Scientist: The target is xenobiotic reductase B from Bacteroidales, possibly one domain of it: MCEYAEIENIKLSNGKTIKQVNEEVSKEVERIYLEGWSKGIAIPYRDNKGNIHLANPDGSEDLVEFNRKERSYKILSRVADKGKGRYAYLLIELNKLL

The starting nanobody is: QVQLVESGGGLVQAGGSLRLSCAASGRTFIIALIAWFRRAPGKEREFVAAITLARGTTYYTDSVKGRFTISRDHAKNTVSLQMNSLRPEDTAVYYCAAIHGSLETGEYGSSWGQGTRVTVSA

Predicted complex (target, then binder):
């Protein structure tokens, strides 16, 4: 088991530390969610089993299936209620933007 | 919390290949990158390779460049380390780590698997 403090200052090949890259990428992903949600757009992502989720602007999540012919998502089930989805903690930041 | 499971370790002869896999699961954290570290007997943990989950940017320690390739399997949302042209000095326990942050707590951190043993015989 290794604490983050033991690795955070390791420099990667681009000259940035793990800490710097972690912070930059984490914020980049958060901005994608905040931007899409500010426009009422649900964000698709895959879980570790390959299933597709829509992360909705209210913090809920739906399990979905992509329909190639209609180029749209079919909702199969609600898998996280309002405010309970994987990224729902970003709702605080969204309120700051609105 | 983030949970990690490594697989694919084993015994191979020098010059051979192995493919390690790392599956990350969990809730409440944005995972910024997945990294592989290794620990050889009597040595400190060493960074091996990393890939960012937003853009797929890769990083390698000098001793593995050109021999190891880190990649994502988008369909399974897993990260793999393809290790070619293995040398006895690559012998180590390989650990997968998720490097993550939480705006909810303001904490940036790492979560680690239990490791998978790789032994490269001369």
């Amino acid at each position: 088991m290794c604490e983050y403090a033991e690795i955070e200052n390791i420099k990667l090949s681009n000259g940035k530390t793990i800490k710097q890259v972690n912070e930059e990428v984490s914020k980049e992903v958060e901005r994608i969610y905040l931007e899409g949600w500010s426009k009422g757009i649900a964000i698709p992502y895959r879980d570790n089993k390959g299933n597709i989720h829509l992360a909705n602007p209210d913090g809920s999540e739906d399990l979905v299936e992509f329909n190639r012919k209609e180029r749209s998502y079919k909702i199969l089930s609600r898998v996280a209620d309002k405010g309970k989805g994987r990224y729902a903690y970003l709702l605080i930041e969204l309120n700051k933007l609105l | 919390q983030v949970q990690l499971v490594e697989s694919g370790g084993g015994l191979v002869q020098a010059g051979g290949s192995l493919r390690l896999s790392c599956a990350a699961s969990g809730r409440t954290f944005i995972i910024a990158l997945i990294a592989w570290f290794r620990r050889a007997p009597g040595k400190e943990r060493e960074f091996v390779a990393a890939i960012t989950l937003a853009r797929g940017t890769t990083y390698y320690t000098d001793s593995v460049k050109g021999r190891f390739t880190i990649s994502r399997d988008h369909a399974k949302n897993t990260v793999s380390l393809q290790m070619n042209s293995l040398r006895p000095e690559d012998t180590a326990v390989y650990y997968c780590a998720a490097i993550h942050g939480s705006l909810e707590t303001g904490e940036y951190g790492s979560s680690w698997g239990q490791g998978t043993r790789v032994t490269v015989s001369a």

How does it sit?

Colleague: Its CDR loops gather around the target helix bearing Val21, Asn22 and Val25, while its framework residues Phe37, Phe47 and Trp112 cover the target's Ile7, Ile10 and Leu12. Numbering runs sequentially along each chain. Every structure and binding outcome here is computed, not measured.

Scientist: Is binding up, down or flat after L33N?

Colleague: Far down, in the prediction. Leu33 in CDR1 rests against the target's Val21, and with asparagine the nanobody has no reliable placement. A polar amide probably suits that greasy spot poorly.

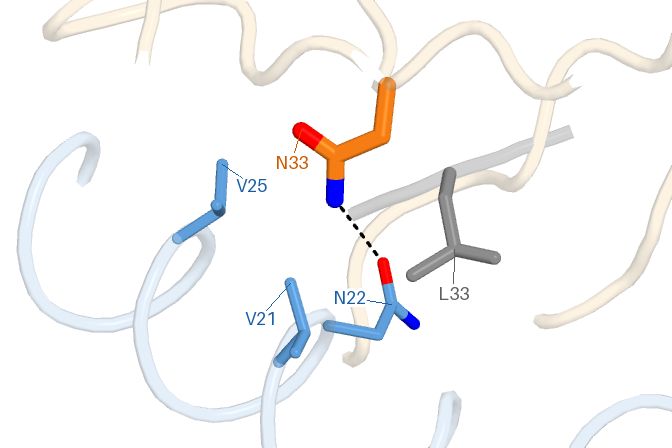
L33N beside target Val21, Asn22 and Val25, with the old side chain gray, the new orange and target residues blue. In every panel, a dashed line is a polar contact in that particular model; the text follows the consensus of the predictions, so the two can differ.

Scientist: Does A54L make it a weaker binder?

Colleague: A stronger one, as predicted, so it joins the parent sequence, our best so far. Ala54 in CDR2 hardly reaches the helix, whereas leucine lies against target Glu28, Val29 and Ile32, probably burying more nonpolar surface. The binder's Thr28 also gains a hydrogen bond to target Arg86.

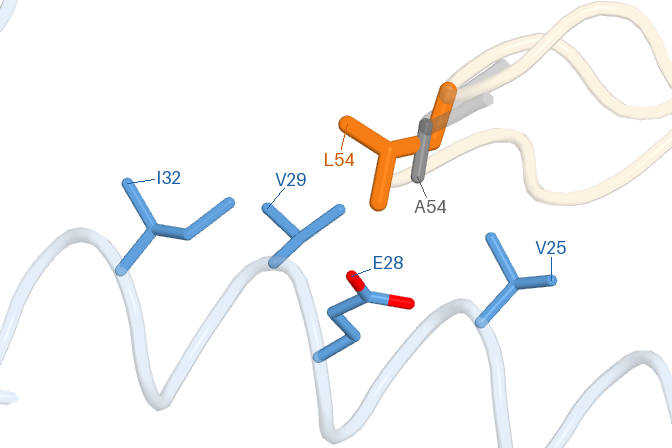
A54L with target Val25, Glu28, Val29 and Ile32.

Scientist: Does Y59K weaken or strengthen the grip?

Colleague: It greatly weakens the predicted grip. Tyr59 in CDR2 covers Leu12 and Asn14 in a target loop, and lysine leaves no trustworthy pose. A flexible, charged chain seems a poor substitute for the broad ring.

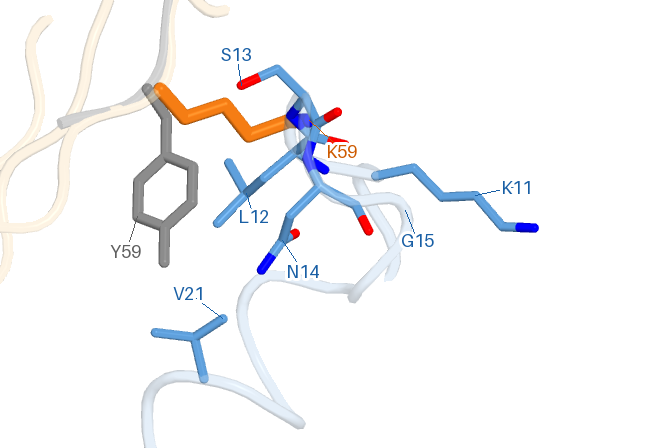
Y59K laid onto the earlier pose, near target Leu12 and Asn14.

Scientist: If the parent sequence acquires G109P, which way does binding move?

Colleague: Sharply downward, the prediction says. Gly109 in CDR3 only brushes target Tyr4 and Asn22. Proline presses on Tyr4, but the pose shifts: binder Tyr59 gains target Val21, while binder Thr28 and Tyr108 lose target Arg86 and Glu23, respectively. Proline's rigid backbone may distort the loop.

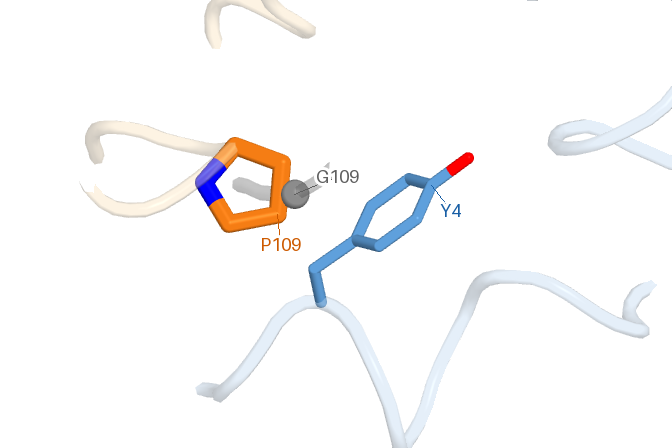
G109P beside target Tyr4.

Scientist: And after G109L: up, down or flat?

Colleague: Predicted binding is down. Leucine merely grazes target Tyr4. Some contacts form elsewhere, but the binder loses Leu33's contact with target Val21 and Thr28's bond to target Arg86. Accommodating a side chain here may disturb the wider fit.

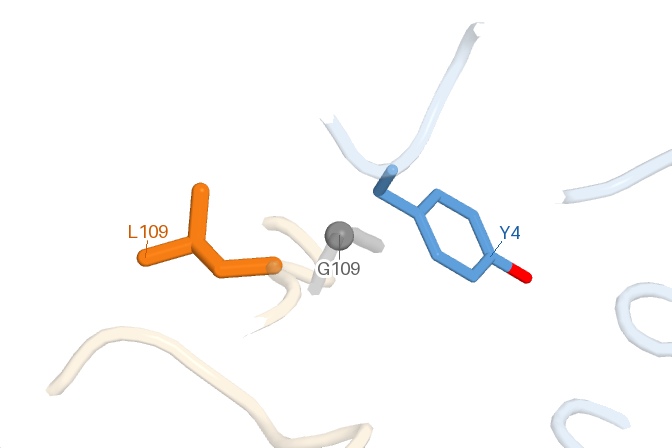
G109L beside target Tyr4.

Scientist: Is the binder weaker with G101R?

Colleague: No, it is predicted to be stronger, and the mutation is kept. Gly101 in CDR3 scarcely meets target Asn22 and Ser26. Arginine leans on Ser26 and forms a salt bridge with target Glu30, a charge match that plausibly explains the gain. Binder Ser25 also picks up target Asn48, though Thr28's bond to target Arg86 goes.

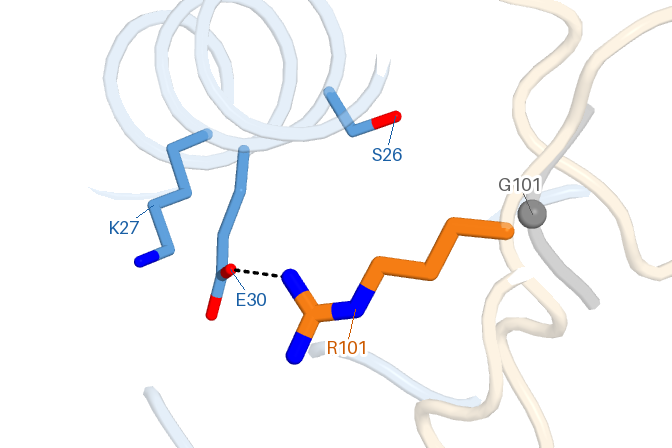
G101R with target Ser26, Lys27 and Glu30.

Scientist: What does Y108R do to the grip?

Colleague: It weakens it, as modelled. Tyr108 in CDR3 lies across target Tyr4, Asn22 and Glu23. Arginine makes a salt bridge with Glu23 but gives up Asn22, and binder Leu33 leaves target Val21. The new charge pair apparently cannot repay the loss of the ring's fit.

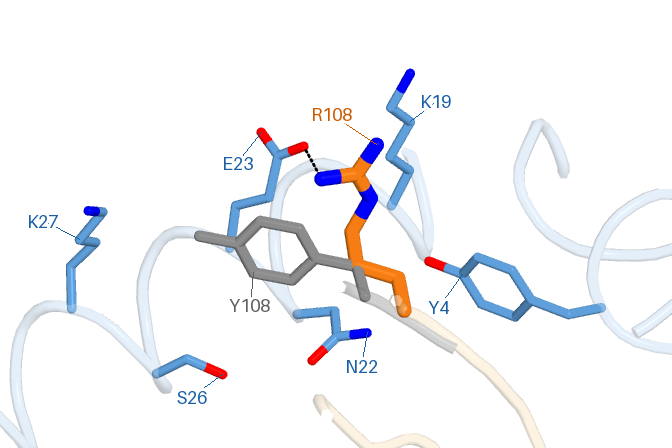
Y108R among target residues including Tyr4, Asn22 and Glu23.

Scientist: Suppose the parent sequence takes T52S. Where does binding go?

Colleague: Downward, by prediction. Thr52 in CDR2 sits against target Val25, which serine, a methyl group smaller, hardly touches. Binder Leu54 also trades target Ile32 for Val25. That methyl probably helps fill the space against the helix.

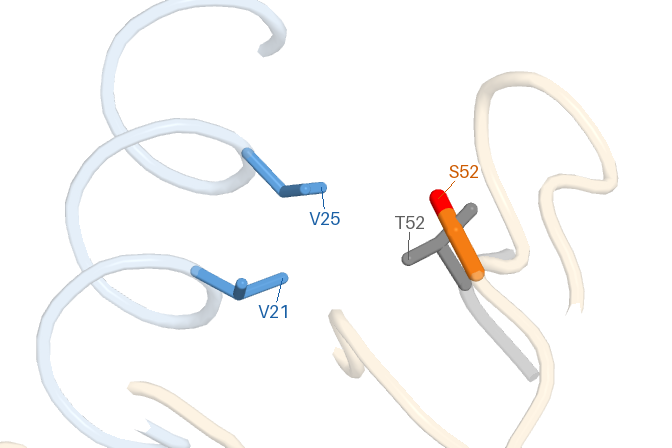
T52S with target Val21 and Val25.

Scientist: Up, down or flat for G109H?

Colleague: Computed binding is far down. Histidine only skims target Tyr4, while binder Ser25 loses target Asn48 and binder Arg101 loses target Ser26. The ring seems to unsettle other contacts while adding little itself.

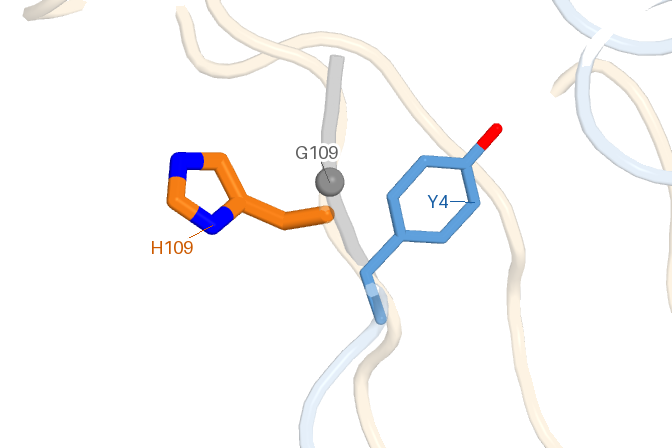
G109H beside target Tyr4.

Scientist: Does R27I give a weaker binder?

Colleague: Just a roughly equivalent one in the prediction, so Arg27 stays. This CDR1 residue lightly touches the target loop from Lys84 to Arg86, and isoleucine only brushes Arg86. Neither side chain appears to contribute much.

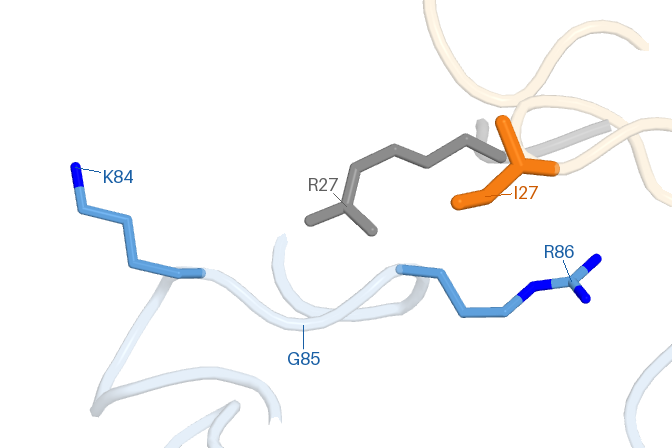
R27I with target Lys84, Gly85 and Arg86.

Scientist: Does Y59L loosen or tighten the grip?

Colleague: It loosens the predicted grip severely. Where tyrosine covers target Leu12 and Asn14, leucine yields no dependable pose. Taken with the lysine round, this suggests that greasiness alone is insufficient and that tyrosine's shape or hydroxyl matters.

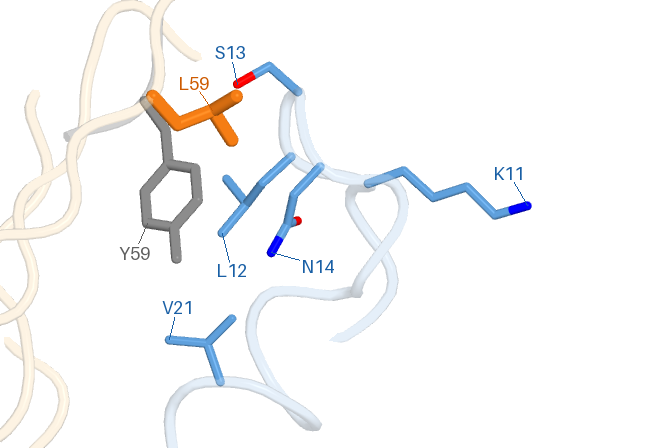
Y59L laid onto the earlier pose, near target Leu12 and Asn14.

Scientist: Which way would binding move with G109I?

Colleague: Downward, as computed. Like glycine, isoleucine makes only glancing contact with target Tyr4 and Asn22. Binder Ile99 gains target Ile7 and binder Leu103 gains target Arg86, but Arg101 comes off target Ser26. The branched residue may strain CDR3.

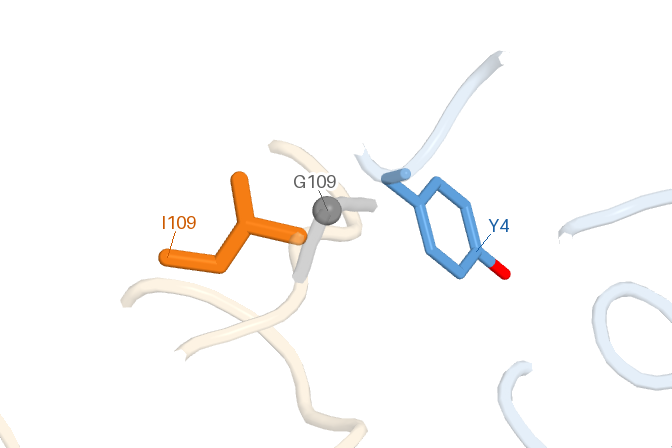
G109I beside target Tyr4.

Scientist: Binding after R55H: up, down or flat?

Colleague: Predicted flat, and the parent sequence keeps Arg55. Its salt bridge from CDR2 to target Glu28 gives way to a hydrogen bond and packing with the same residue, which seems a fair exchange.

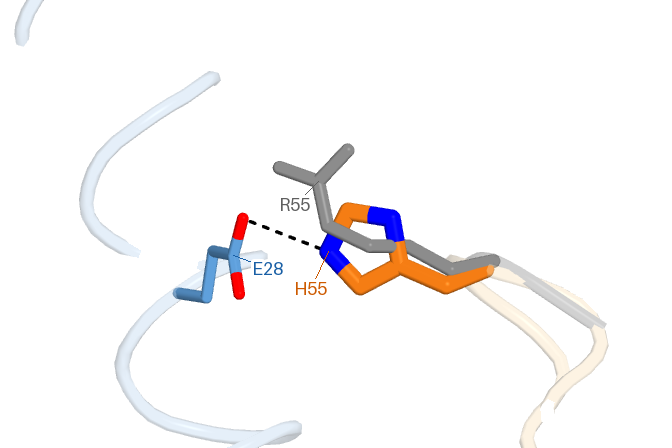
R55H beside target Glu28.

Scientist: Would L33T make the binder weaker?

Colleague: Yes, much weaker by prediction. Leucine's contact with target Val21 is replaced by no convincing pose at all. Threonine and asparagine are both smaller and more polar, so this position probably needs hydrophobic bulk.

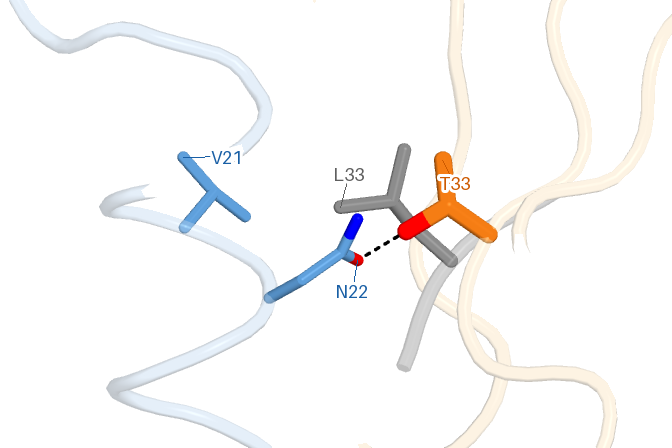
L33T with target Val21 and Asn22.

Scientist: Does G26E weaken or strengthen the grip?

Colleague: It strengthens the modelled grip and is carried forward. Gly26 in CDR1 offers target Arg86 a backbone hydrogen bond. Glutamate forms a salt bridge with Arg86 and bonds through its backbone to target Asn48, while binder Arg27 gains a backbone bond to Arg86. Pairing the charges likely helps anchor CDR1.

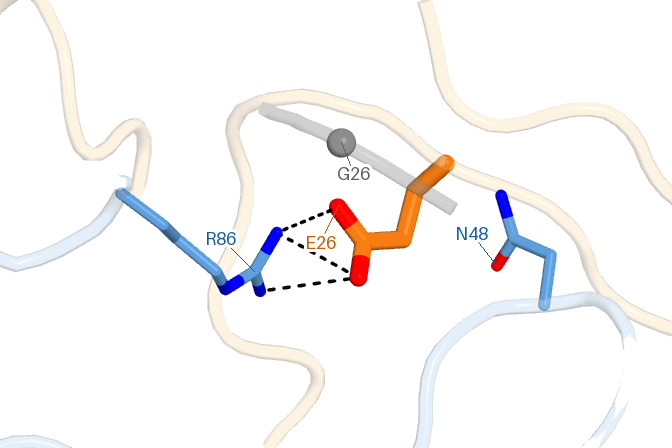
G26E with target Asn48 and Arg86.

Scientist: If the parent sequence now acquires L54K, where does binding head?

Colleague: Steeply downward, in the prediction. Leucine's packing against target Glu28, Val29 and Ile32 dwindles to faint contact with Val25, Glu28 and Ile32. Lysine makes no salt bridge despite the nearby glutamate, and its charge is probably costly on this largely nonpolar patch.

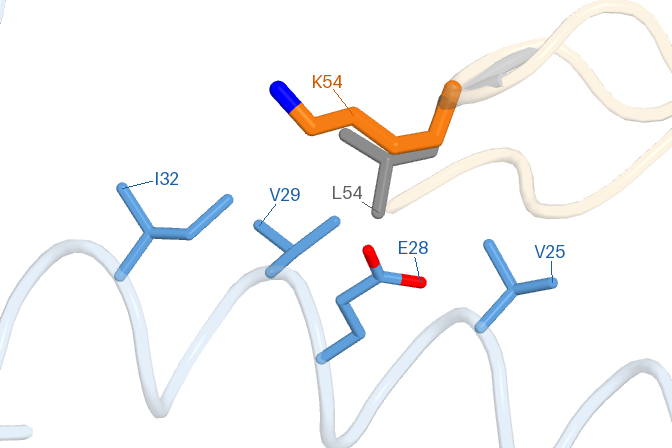
L54K with target Val25, Glu28, Val29 and Ile32.

Scientist: Is it up, down or flat with L54S?

Colleague: Down, as predicted. Serine hydrogen-bonds to target Glu28 but loses leucine's hold on Val29 and Ile32, and binder Glu26 loses its bond to target Asn48. Covering the hydrophobic patch appears to be worth more than the polar contact.

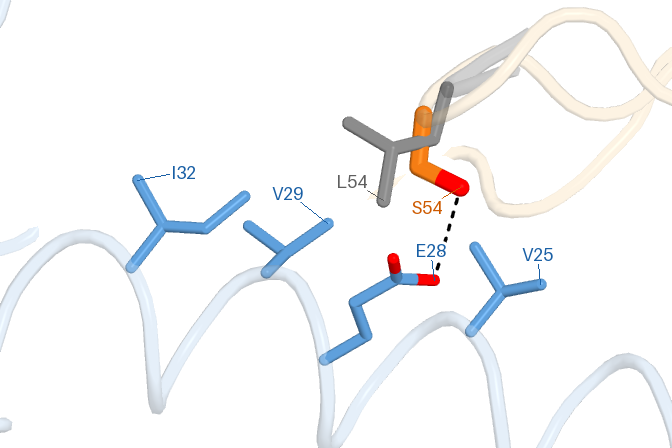
L54S with target Val25, Glu28, Val29 and Ile32.

Scientist: Is the nanobody a weaker binder with E26Q?

Colleague: Yes, it is expected to be weaker. Glutamine loses both the salt bridge to target Arg86 and the backbone bond to target Asn48, barely reaching either. Because it is close to glutamate in size, charge is the likely difference.

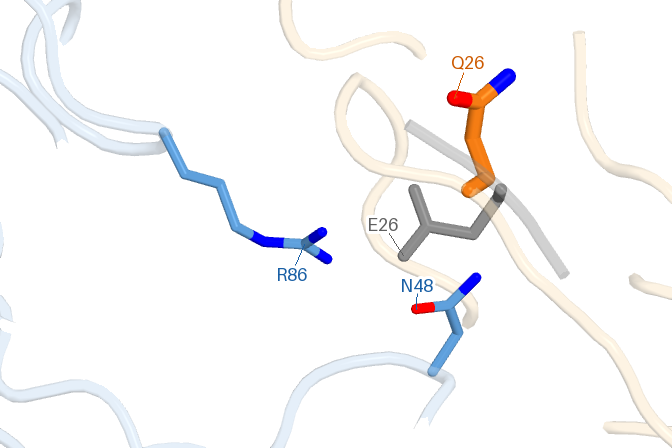
E26Q with target Asn48 and Arg86.

Scientist: Does G109Y strengthen the grip or weaken it?

Colleague: It weakens the computed grip greatly. Tyrosine hardly engages target Tyr4. Despite some new contacts elsewhere, binder Glu26 loses its salt bridge, binder Ile30 leaves target Val29, and binder Arg27 comes close to the similarly charged target Arg86. Every replacement tried for Gly109 fares worse, suggesting that the loop needs glycine's small size or backbone freedom, though its direct contacts do not explain this.

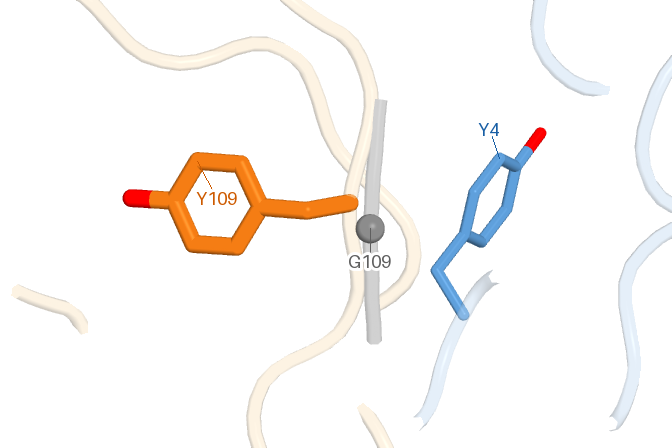
G109Y beside target Tyr4.

Scientist: Which design comes out best overall?

Colleague: The one carrying G26E, A54L and G101R, with a confidently modelled interface and far better predicted binding than the start: QVQLVESGGGLVQAGGSLRLSCAASERTFIIALIAWFRRAPGKEREFVAAITLLRGTTYYTDSVKGRFTISRDHAKNTVSLQMNSLRPEDTAVYYCAAIHRSLETGEYGSSWGQGTRVTVSA

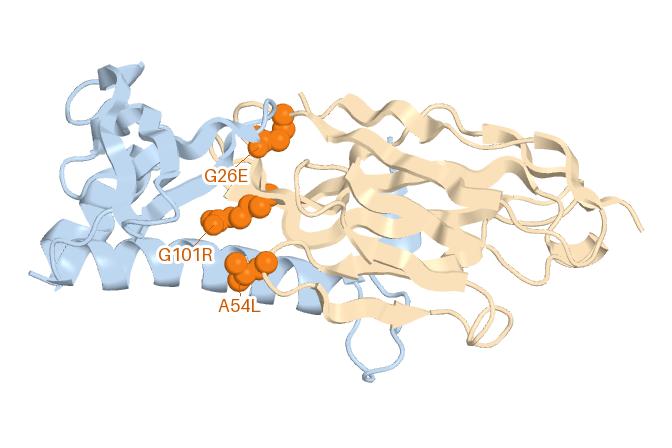
The final complex, with the target pale blue, the binder pale orange and the side chains from G26E, A54L and G101R as orange spheres.

Scientist: So what does this target want from a binder?

Colleague: The predictions favor nonpolar packing along the target helix, with the binder's Leu33 on Val21, Thr52 on Val25, and Leu54 on Val29 and Ile32. They favor tyrosines at binder positions 59 and 108, the former over target Leu12 and Asn14 and the latter over target Tyr4, Asn22 and Glu23. They also reward matched charges: glutamate at 26 for target Arg86, and arginine at 101 for target Glu30. Binder positions 27 and 55 tolerate the substitutions tried, while the framework contacts remain untested.

In the binder, they disfavor polar replacements at 33 or 54, trimming Thr52, neutralizing Glu26, and trading either tyrosine for a positive charge, or Tyr59 for leucine. They also favor leaving Gly109 alone, however little of the target it touches.